# Side-chain swaps at the interface of an antibody Fv with CqsS

## The starting design

The starting design is an antibody Fv modelled against a sequence from CqsS, the CAI-1 autoinducer sensor kinase/phosphatase of Bacteroidota, where it lies across helices and their adjoining loops. All structures and binding effects described here are predictions, not measurements, and may be mistaken.

Target sequence: MTQVRKVLVAEDSSVIINLTKNVLMFENYHITAVKNGKQVLEKLAKEDFDLILMDINMPEMDGIECTTAIRALENPNKANIPIVAITGNYKNYTMDDFKKAGLNDYVQKPLDYDHLLATVKKHLS

Starting Fv: VH: QVQLVQSGAEVKKPGSSVKVSCKASGGTADIYTISWVRQAPGQGLEYLGYIYPNYGITRYNQKFKGRVTITADKSTSTAYMELSSLRSEDTAVYYCAREDFILDTDDEELYWGQGTMVTVSS VL: DVVMTQSPLSLPVTLGQPASISCRSSQSLVSSSGETYLYWFQQRPGQSPRRLIYKGRPDLSGVPDRFSGSGSGTDFTLKISRVEAEDVGVYYCMQGIQIIPTFGQGTKLEIK

Modelled complex:
């Protein structure tokens, strides 16, 4: 049996979540969606994931805070999960800022879903 | 049930620093913040900043940039707020507050310390 | 920075009558998910604050049914359907849409 790749999507917009789910599920990925960084940490404590799509601008715990927390986890299989940022139209961050936070890549909003899928495949290979 | 006990009242001179402690008893949440809020006499509430003690992540109100430092010692379940270069305007009651994320919900439980009066006078 | 503006700042109320406190934010408090990041706190004389409303709904700590929050966008109201003597204190709205929250100025509720 082919192992189903598990993707955790952290995004507070239900519209973006639903579109992202539809695109990624077409590739037979298993998608779990959460609305903030605290829920990401909760899911990681319960389940294993192969990649995280992380919206940077989230209420409560933003994507930078959440990435920092993930990289500090004791379990290296979870601490080293590929994290791809979803970032808005305001370029307040350089790639060096993302690397400093521990992010592996990014996809800029508004989402190009072909590019999103290509980026996800790149980090799942 | 979580209880927060803060250090006692302090009288400080302008230009000095104060460090207020906030000790938690109970509390088993993996994801929680310790926040600091102050209230000058007869005035409203003002948010200083917070820490996630399990991750060492801090954020500060920019109004206090460079003067506020928030730390935590997990071994003693104690958070600290240090305010430097004190002014008379910093005279206030300083509260700590703990917010515990409740697993499988969109809810958090909120607990308050009793407050610490800091008086800055020459 | 989101500015929170309360009115009235002083609210004398007859015991047993309803009370209403308004809060206006300088920006929308509604996130992309449709959640409203508006909070209400009560501070009784000499006590630490107490959260009454969490994201527009009653706090998990157990809040008397006479307290309710309403509104969306930038205009919000805390209502007390029937004021009791224990309700004396100062009420604050707060926004949580930003990482660092901000409070309104407070509304002092008194029994006249």
């Amino acid at each position: 049996m082919t192992q189903v790749r598990k993707v955790l999507v952290a995004e507070d917009s239900s519209v973006i979540i639903n579109l992202t789910k539809n695109v990624l599920m077409f590739e037979n990925y298993h998608i779990t969606a959460v609305k903030n960084g605290k829920q990401v940490l909760e899911k990681l404590a319960k389940e294993d994931f192969d990649l995280i799509l992380m919206d940077i601008n989230m209420p409560e715990m933003d994507g930078i805070e959440c990435t920092t927390a993930i990289r500090a986890l004791e379990n290296p299989n979870k601490a080293n999960i590929p994290i791809v940022a979803i970032t808005g139209n305001y370029k307040n961050y350089t790639m060096d800022d993302f690397k400093k936070a521990g992010l592996n890549d990014y996809v800029q909003k508004p989402l190009d879903y072909d590019h999103l899928l290509a980026t996800v495949k790149k980090h799942l290979s | 049930q979580v209880q927060l006990v803060q250090s006692g009242a302090e009288v400080k001179k302008p230009g000095s620093s104060v460090k207020v402690s906030c000790k938690a008893s109970g509390g088993t949440a993996d994801i929680y913040t310790i926040s600091w809020v102050r209230q000058a006499p007869g005035q409203g509430l003002e948010y200083l900043g917070y820490i996630y003690p399990n991750y060492g992540i801090t954020r500060y109100n920019q109004k206090f940039k460079g003067r506020v430092t928030i730390t935590a010692d997990k071994s003693t379940s104690t958070a600290y707020m240090e305010l430097s270069s004190l002014r008379s305007e910093d005279t206030a009651v300083y509260y700590c507050a703990r917010e515990d994320f409740i697993l499988d919900t969109d809810d958090e439980e909120l607990y308050w310390g009793q407050g610490t009066m800091v008086t800055v006078s020459s | 920075d989101v500015v929170m503006t309360q009115s009235p700042l002083s609210l004398p109320v007859t015991l047993g009558q309803p009370a209403s406190i308004s809060c206006r934010s300088s920006q929308s408090l509604v996130s992309s998910s449709g959640e409203t990041y508006l909070y209400w706190f009560q501070q009784r004389p000499g006590q630490s604050p107490r959260r009454l409303i969490y994201k527009g709904r009653p706090d998990l700590s157990g809040v008397p049914d006479r307290f309710s929050g309403s509104g969306s966008g930038t205009d919000f109201t805390l209502k007390i359907s029937r004021v009791e003597a224990e309700d004396v204190g100062v009420y604050y709205c707060m926004q949580g849409i930003q990482i660092i929250p901000t409070f309104g100025q407070g509304t002092k509720l008194e029994i006249k």

Numbering runs sequentially along each chain and follows no antibody scheme. Heavy-chain CDR-H2 covers target Met61 and the helix bearing Glu65, Thr68 and Ala69. CDR-H1 and CDR-H3 meet the target helix that carries Lys38, Leu41, Glu42 and Lys46. The light chain reaches the target loops around Asp12, Lys35 and Glu60. Each mutant is built on and compared with the template, meaning the best design up to that point.

## Heavy-chain Y50N

The heavy-chain swap Y50N, in CDR-H2, is predicted to be damaging. In the template, Tyr50 forms a hydrogen bond with target Glu65. The mutant cannot be placed on the target with confidence, so its contacts are unknown, but asparagine is probably too short to reach the carboxylate as the tyrosine hydroxyl does. Tyr50 stays.

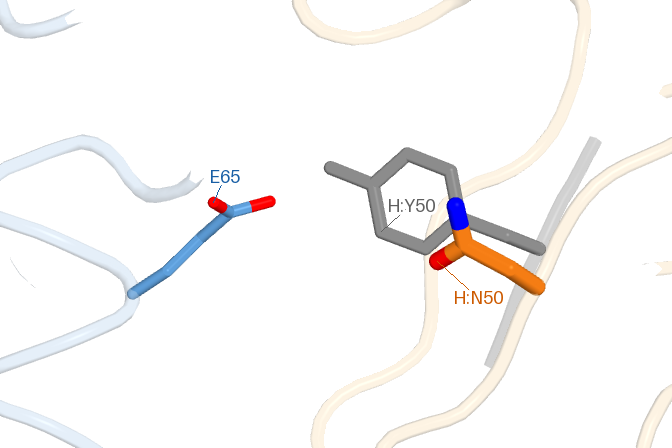
Heavy-chain Y50N beside target Glu65, with the old side chain in gray, the new one in orange and the target in blue. Dashes in these pictures mark polar contacts in a single prediction; some don't hold up in repeat predictions, and the text doesn't count them.

## Heavy-chain I57V

Heavy-chain I57V, also in CDR-H2, gives a far better predicted binder. Valine rests against target Glu65, Thr68 and Ala69 just as isoleucine does, and heavy-chain Tyr50 now also lies closely against Glu65. Since position 57 keeps the same partners, the contacts do not fully explain so large a gain. Losing a carbon while keeping a branched, nonpolar shape may let the loop settle more snugly on the helix. This mutant becomes the template.

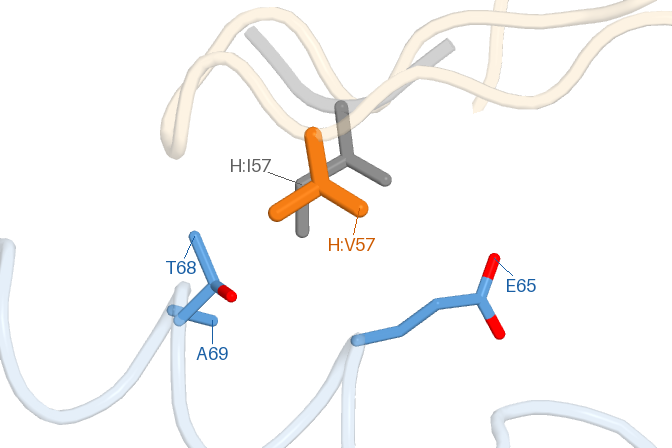
Heavy-chain I57V with target Glu65, Thr68 and Ala69.

## Heavy-chain Y55W

With heavy-chain Y55W, the modelled interface deteriorates sharply. In the template, this CDR-H2 tyrosine covers a hydrophobic patch of target Leu41, Ala69 and Leu73. Tryptophan keeps Ala69 but leaves the leucines for Met61.

The effects spread. Heavy-chain Ile31 and Tyr52 lose touch with target Lys38, and heavy-chain Val57 with target Ala69. Tyr52 gains contact with target Glu65, and the backbones of heavy-chain Ile102 and Thr105 form hydrogen bonds to Lys38, without making up the loss. The larger indole seems to disturb the seating of its neighbours, and the template keeps tyrosine.

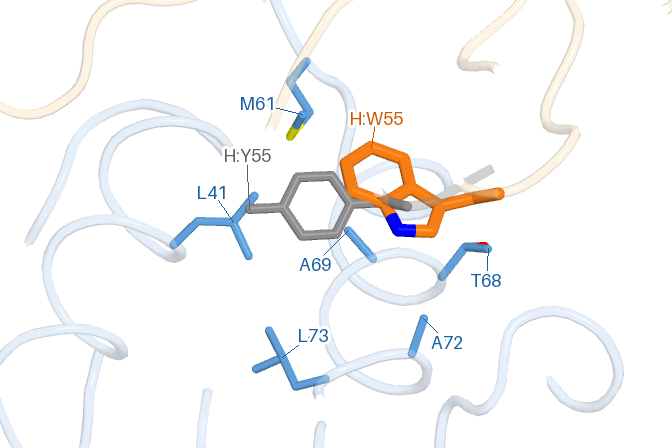
Heavy-chain Y55W among target Leu41, Met61, Ala69 and Leu73.

## Heavy-chain E108W

In CDR-H3, heavy-chain E108W is predicted to diminish binding severely. Glu108 lies along target Lys38 and forms a salt bridge with it, although it also sits near the like charge of target Glu60. No reliable arrangement emerges for the mutant. Replacing a charge partner with a bulky neutral ring plausibly costs much more than relief from repulsion returns, and the swap is dropped.

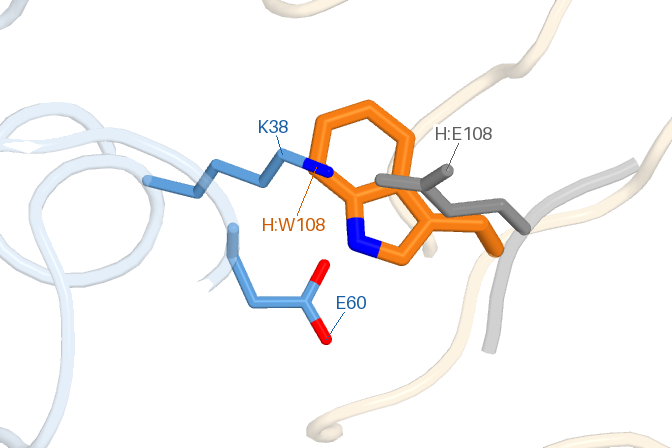
Heavy-chain E108W near target Lys38 and Glu60.

## Light-chain S33H

The light-chain S33H mutant, altered in CDR-L1, is a much poorer predicted binder. Ser33 sits against target Asp12, joined to it by a hydrogen bond between their backbones. Histidine bonds to the Asp12 backbone through its side chain instead, and also touches target Lys35. Neighbouring light-chain Ser32 trades its backbone bond and close fit with Asp12 for a side-chain bond, while heavy-chain Phe101 loses contact with target Glu42. The ring may keep the main chains from approaching each other. Ser33 is retained.

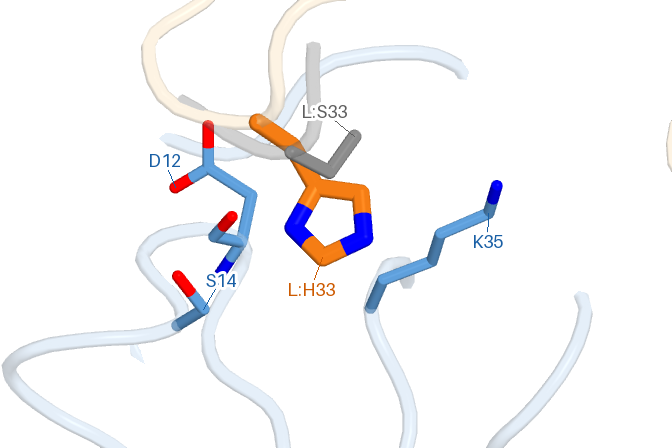
Light-chain S33H with target Asp12, Ser14 and Lys35.

## Heavy-chain Y52W

Heavy-chain Y52W, in CDR-H2, is predicted to be highly damaging. Tyr52 touches both Lys38 and Met61 of the target, whereas tryptophan keeps only Met61. CDR-H3 suffers too: heavy-chain Glu108 loses its salt bridge to Lys38, and target Glu42 loses its contact with heavy-chain Phe101 and its hydrogen bond to the backbone of heavy-chain Asp104. As at position 55, a larger aromatic appears to unsettle the surrounding interface. The template is unchanged.

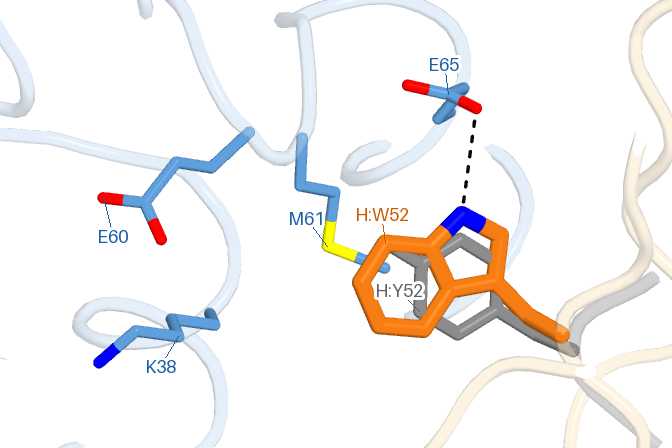
Heavy-chain Y52W amid target Lys38, Glu60, Met61 and Glu65.

## Heavy-chain E108D

Shortening the CDR-H3 acid through heavy-chain E108D is predicted to diminish binding. Aspartate preserves the charge but makes no lasting contact with the target, giving up both the salt bridge and the close fit with target Lys38. Taken with the tryptophan mutant, this suggests that the position needs a negative charge delivered at the length of a glutamate. Glu108 remains.

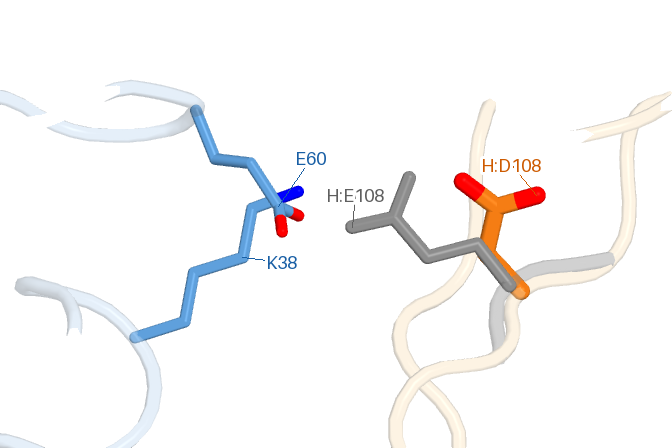
Heavy-chain E108D with target Lys38 and Glu60.

## Heavy-chain F101Y

The modelled interface improves with heavy-chain F101Y in CDR-H3. The ring still lies against target Lys38 and Glu42, and the added hydroxyl forms a hydrogen bond with Glu42. Tyrosine probably suits this site because long charged side chains offer both a hydrocarbon stem for the ring and a polar tip for the hydroxyl. The swap joins I57V in the template.

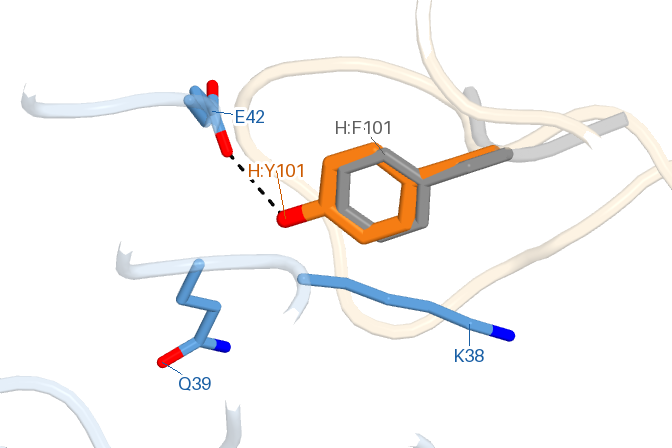
Heavy-chain F101Y against target Lys38, Gln39 and Glu42.

## Heavy-chain D104S/light-chain S32T

The pair heavy-chain D104S/light-chain S32T yields a far poorer predicted binder. In CDR-H3, Asp104 forms a salt bridge with target Lys46 and bonds through its backbone to target Glu42, despite their like charges. Serine holds no stable contact there. In CDR-L1, Thr32 still touches target Ser13 but bonds to target Asp12 through its side chain rather than its backbone.

Heavy-chain Tyr101 also loses its hydrogen bond to Glu42, while heavy-chain Arg59 gains one to target Tyr93. The missing salt bridge is a plausible cause, but the effects of the two swaps cannot be separated. Neither is kept.

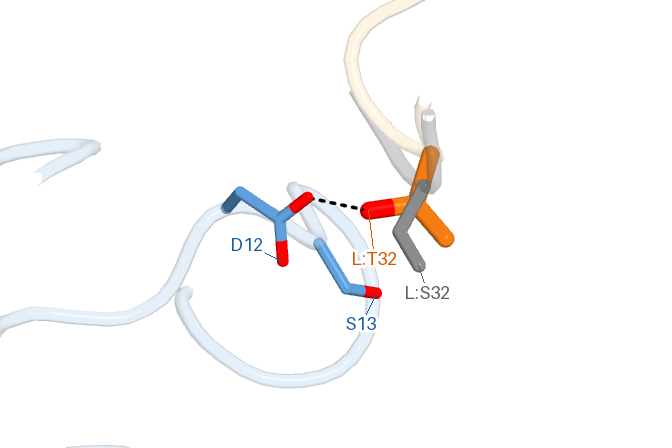
Light-chain S32T beside target Asp12 and Ser13.

## Heavy-chain I31V

In CDR-H1, heavy-chain I31V is predicted to be damaging. Both isoleucine and valine touch target Lys38 and Leu41, so the contacts offer no clear explanation. Valine may fill the space less completely, which would make the trimming that helps at heavy-chain position 57 a liability here. Ile31 stays.

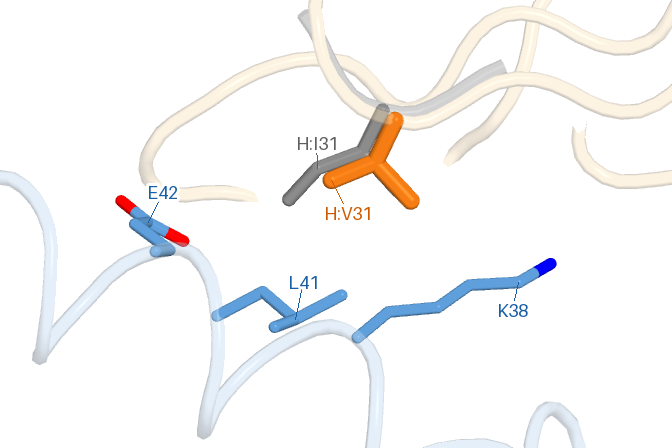
Heavy-chain I31V with target Lys38, Leu41 and Glu42.

## Light-chain S32T/S33I

Under light-chain S32T/S33I, the modelled interface deteriorates. Thr32 keeps contact with target Ser13 and bonds to both the backbone and side chain of target Asp12, while Ile33 leans on Asp12 and target Lys35. However, the hydrogen bonds that the serines make through their own backbones are gone. The resemblance to S33H suggests that those bonds matter, although neither swap is tested alone. The template keeps both serines.

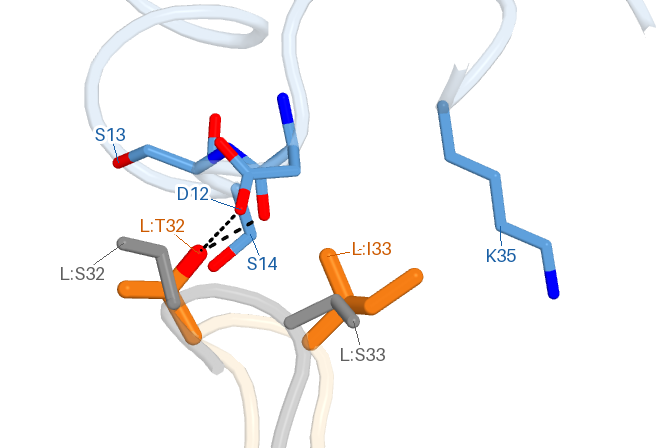
Light-chain S32T/S33I facing target Asp12, Ser13, Ser14 and Lys35.

## Heavy-chain L103V

Heavy-chain L103V is predicted to be tolerated, with little change either way. Leucine and valine both rest on target Glu42, so this CDR-H3 contact apparently does not depend on the extra reach of leucine. With no clear gain, Leu103 is retained.

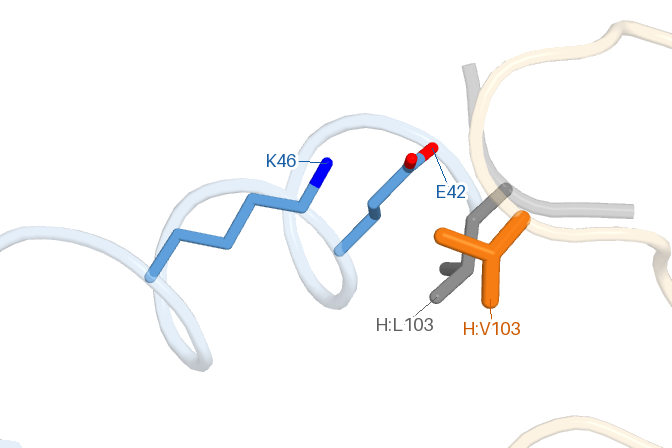
Heavy-chain L103V near target Glu42 and Lys46.

## Heavy-chain T105S

Predicted binding is essentially unchanged by heavy-chain T105S. Neither residue engages the target consistently from this point in CDR-H3, which is probably why the methyl group is dispensable. The swap is not carried forward.

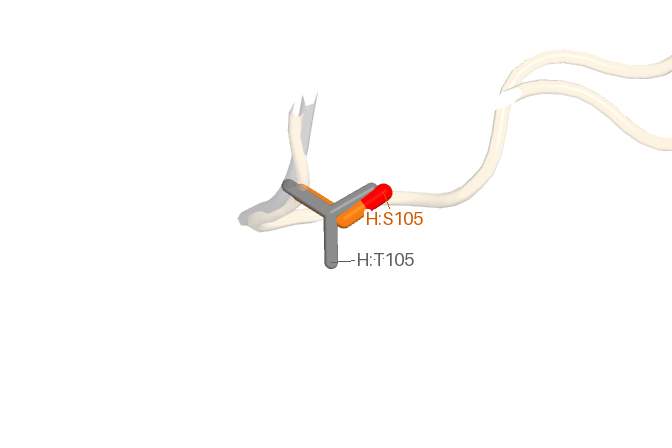
Heavy-chain T105S, with no target residue near enough to be drawn.

## Light-chain S32G/I99L

Light-chain S32G/I99L is predicted to boost binding. In CDR-L1, glycine gives up the close fit of serine against target Asp12 and Ser13 but preserves the backbone hydrogen bond to Asp12. In CDR-L3, Ile99 touches only target Asp62, whereas leucine spreads across Glu60, Met61 and Asp62. Heavy-chain Tyr52 gains a hydrogen bond to the backbone of target Glu60, and heavy-chain Arg59 gains one to target Tyr93.

Leucine branches farther from the backbone and may follow this target loop better, while glycine may ease the fit of CDR-L1. The gain can be assigned only to the pair, and both enter the template.

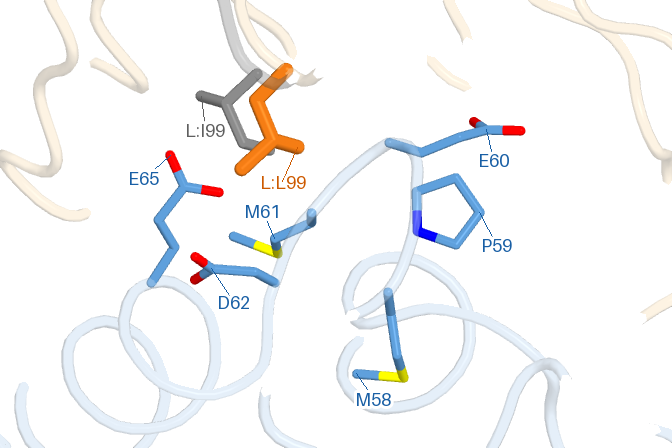
Light-chain I99L along the target loop from Met58 to Asp62, with target Glu65.

## Light-chain E35T

The modelled interface is about as good after light-chain E35T as before. In CDR-L1, Glu35 forms a salt bridge with target Lys35 but also lies near the negative charge of target Glu60. Threonine has no persistent target contact, so the lost attraction and the relieved repulsion may roughly cancel. The template keeps glutamate.

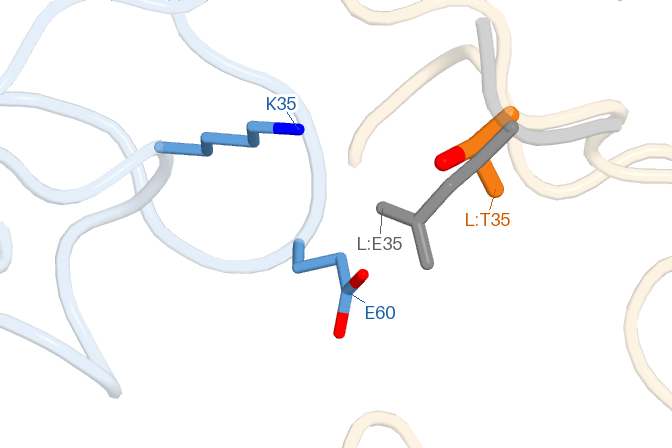
Light-chain E35T with target Lys35 and Glu60.

## Heavy-chain V57N

Heavy-chain V57N makes a poorer predicted binder. Asparagine still meets target Glu65 and Thr68 but loses Ala69. Elsewhere, heavy-chain Ile31 parts from target Glu42, and light-chain Leu99 from target Met61. With valine ahead of both isoleucine and asparagine, this CDR-H2 position seems to prefer a side chain that is compact as well as nonpolar. Val57 stays.

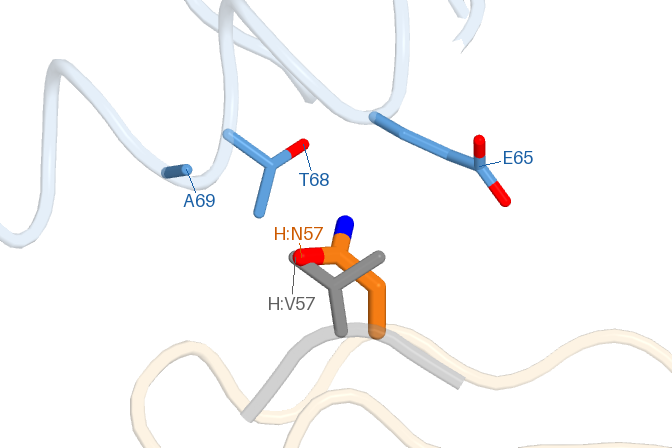
Heavy-chain V57N against target Glu65, Thr68 and Ala69.

## Heavy-chain I57V/F101Y with light-chain S32G/I99L

The best design of the series combines heavy-chain I57V/F101Y with light-chain S32G/I99L. It is a far better predicted binder than the starting Fv, and its interface is modelled with confidence.

Final Fv: VH: QVQLVQSGAEVKKPGSSVKVSCKASGGTADIYTISWVRQAPGQGLEYLGYIYPNYGVTRYNQKFKGRVTITADKSTSTAYMELSSLRSEDTAVYYCAREDYILDTDDEELYWGQGTMVTVSS VL: DVVMTQSPLSLPVTLGQPASISCRSSQSLVSGSGETYLYWFQQRPGQSPRRLIYKGRPDLSGVPDRFSGSGSGTDFTLKISRVEAEDVGVYYCMQGIQLIPTFGQGTKLEIK

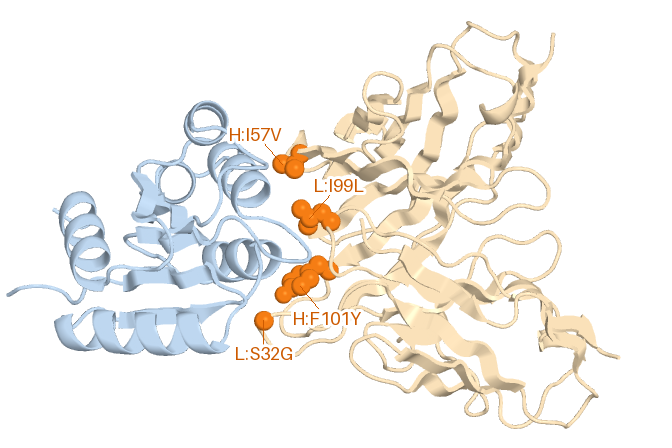
The whole final complex, with the target in pale blue, the Fv in pale orange and the side chains that differ from the start as orange spheres.

## What the target asks of a binder

Over target Leu41, Met61 and Ala69, the predictions favor closely sized nonpolar and aromatic heavy-chain residues: isoleucine at 31, valine at 57 and tyrosine at 52 and 55. Tyrosine is also preferred at heavy-chain 50 and 101, where it offers both a ring and a hydrogen bond to target Glu65 and Glu42, respectively. Target Lys38 is best met by the full reach of heavy-chain Glu108. Heavy-chain Asp104 opposite target Lys46 also appears worth keeping, though that evidence comes from a paired swap.

On the light chain, the predictions favor small residues at 32 and 33 that preserve backbone hydrogen bonds to target Asp12, with Gly32 and Leu99 supported as a pair. Heavy-chain 103 and 105 and light-chain 35 accept the smaller residues tried. The changes to avoid, on these predictions, are tryptophan at heavy-chain 52, 55 or 108, shorter side chains at heavy-chain 31, 50 or 108, a polar amide at heavy-chain 57, and added bulk where CDR-L1 approaches target Asp12.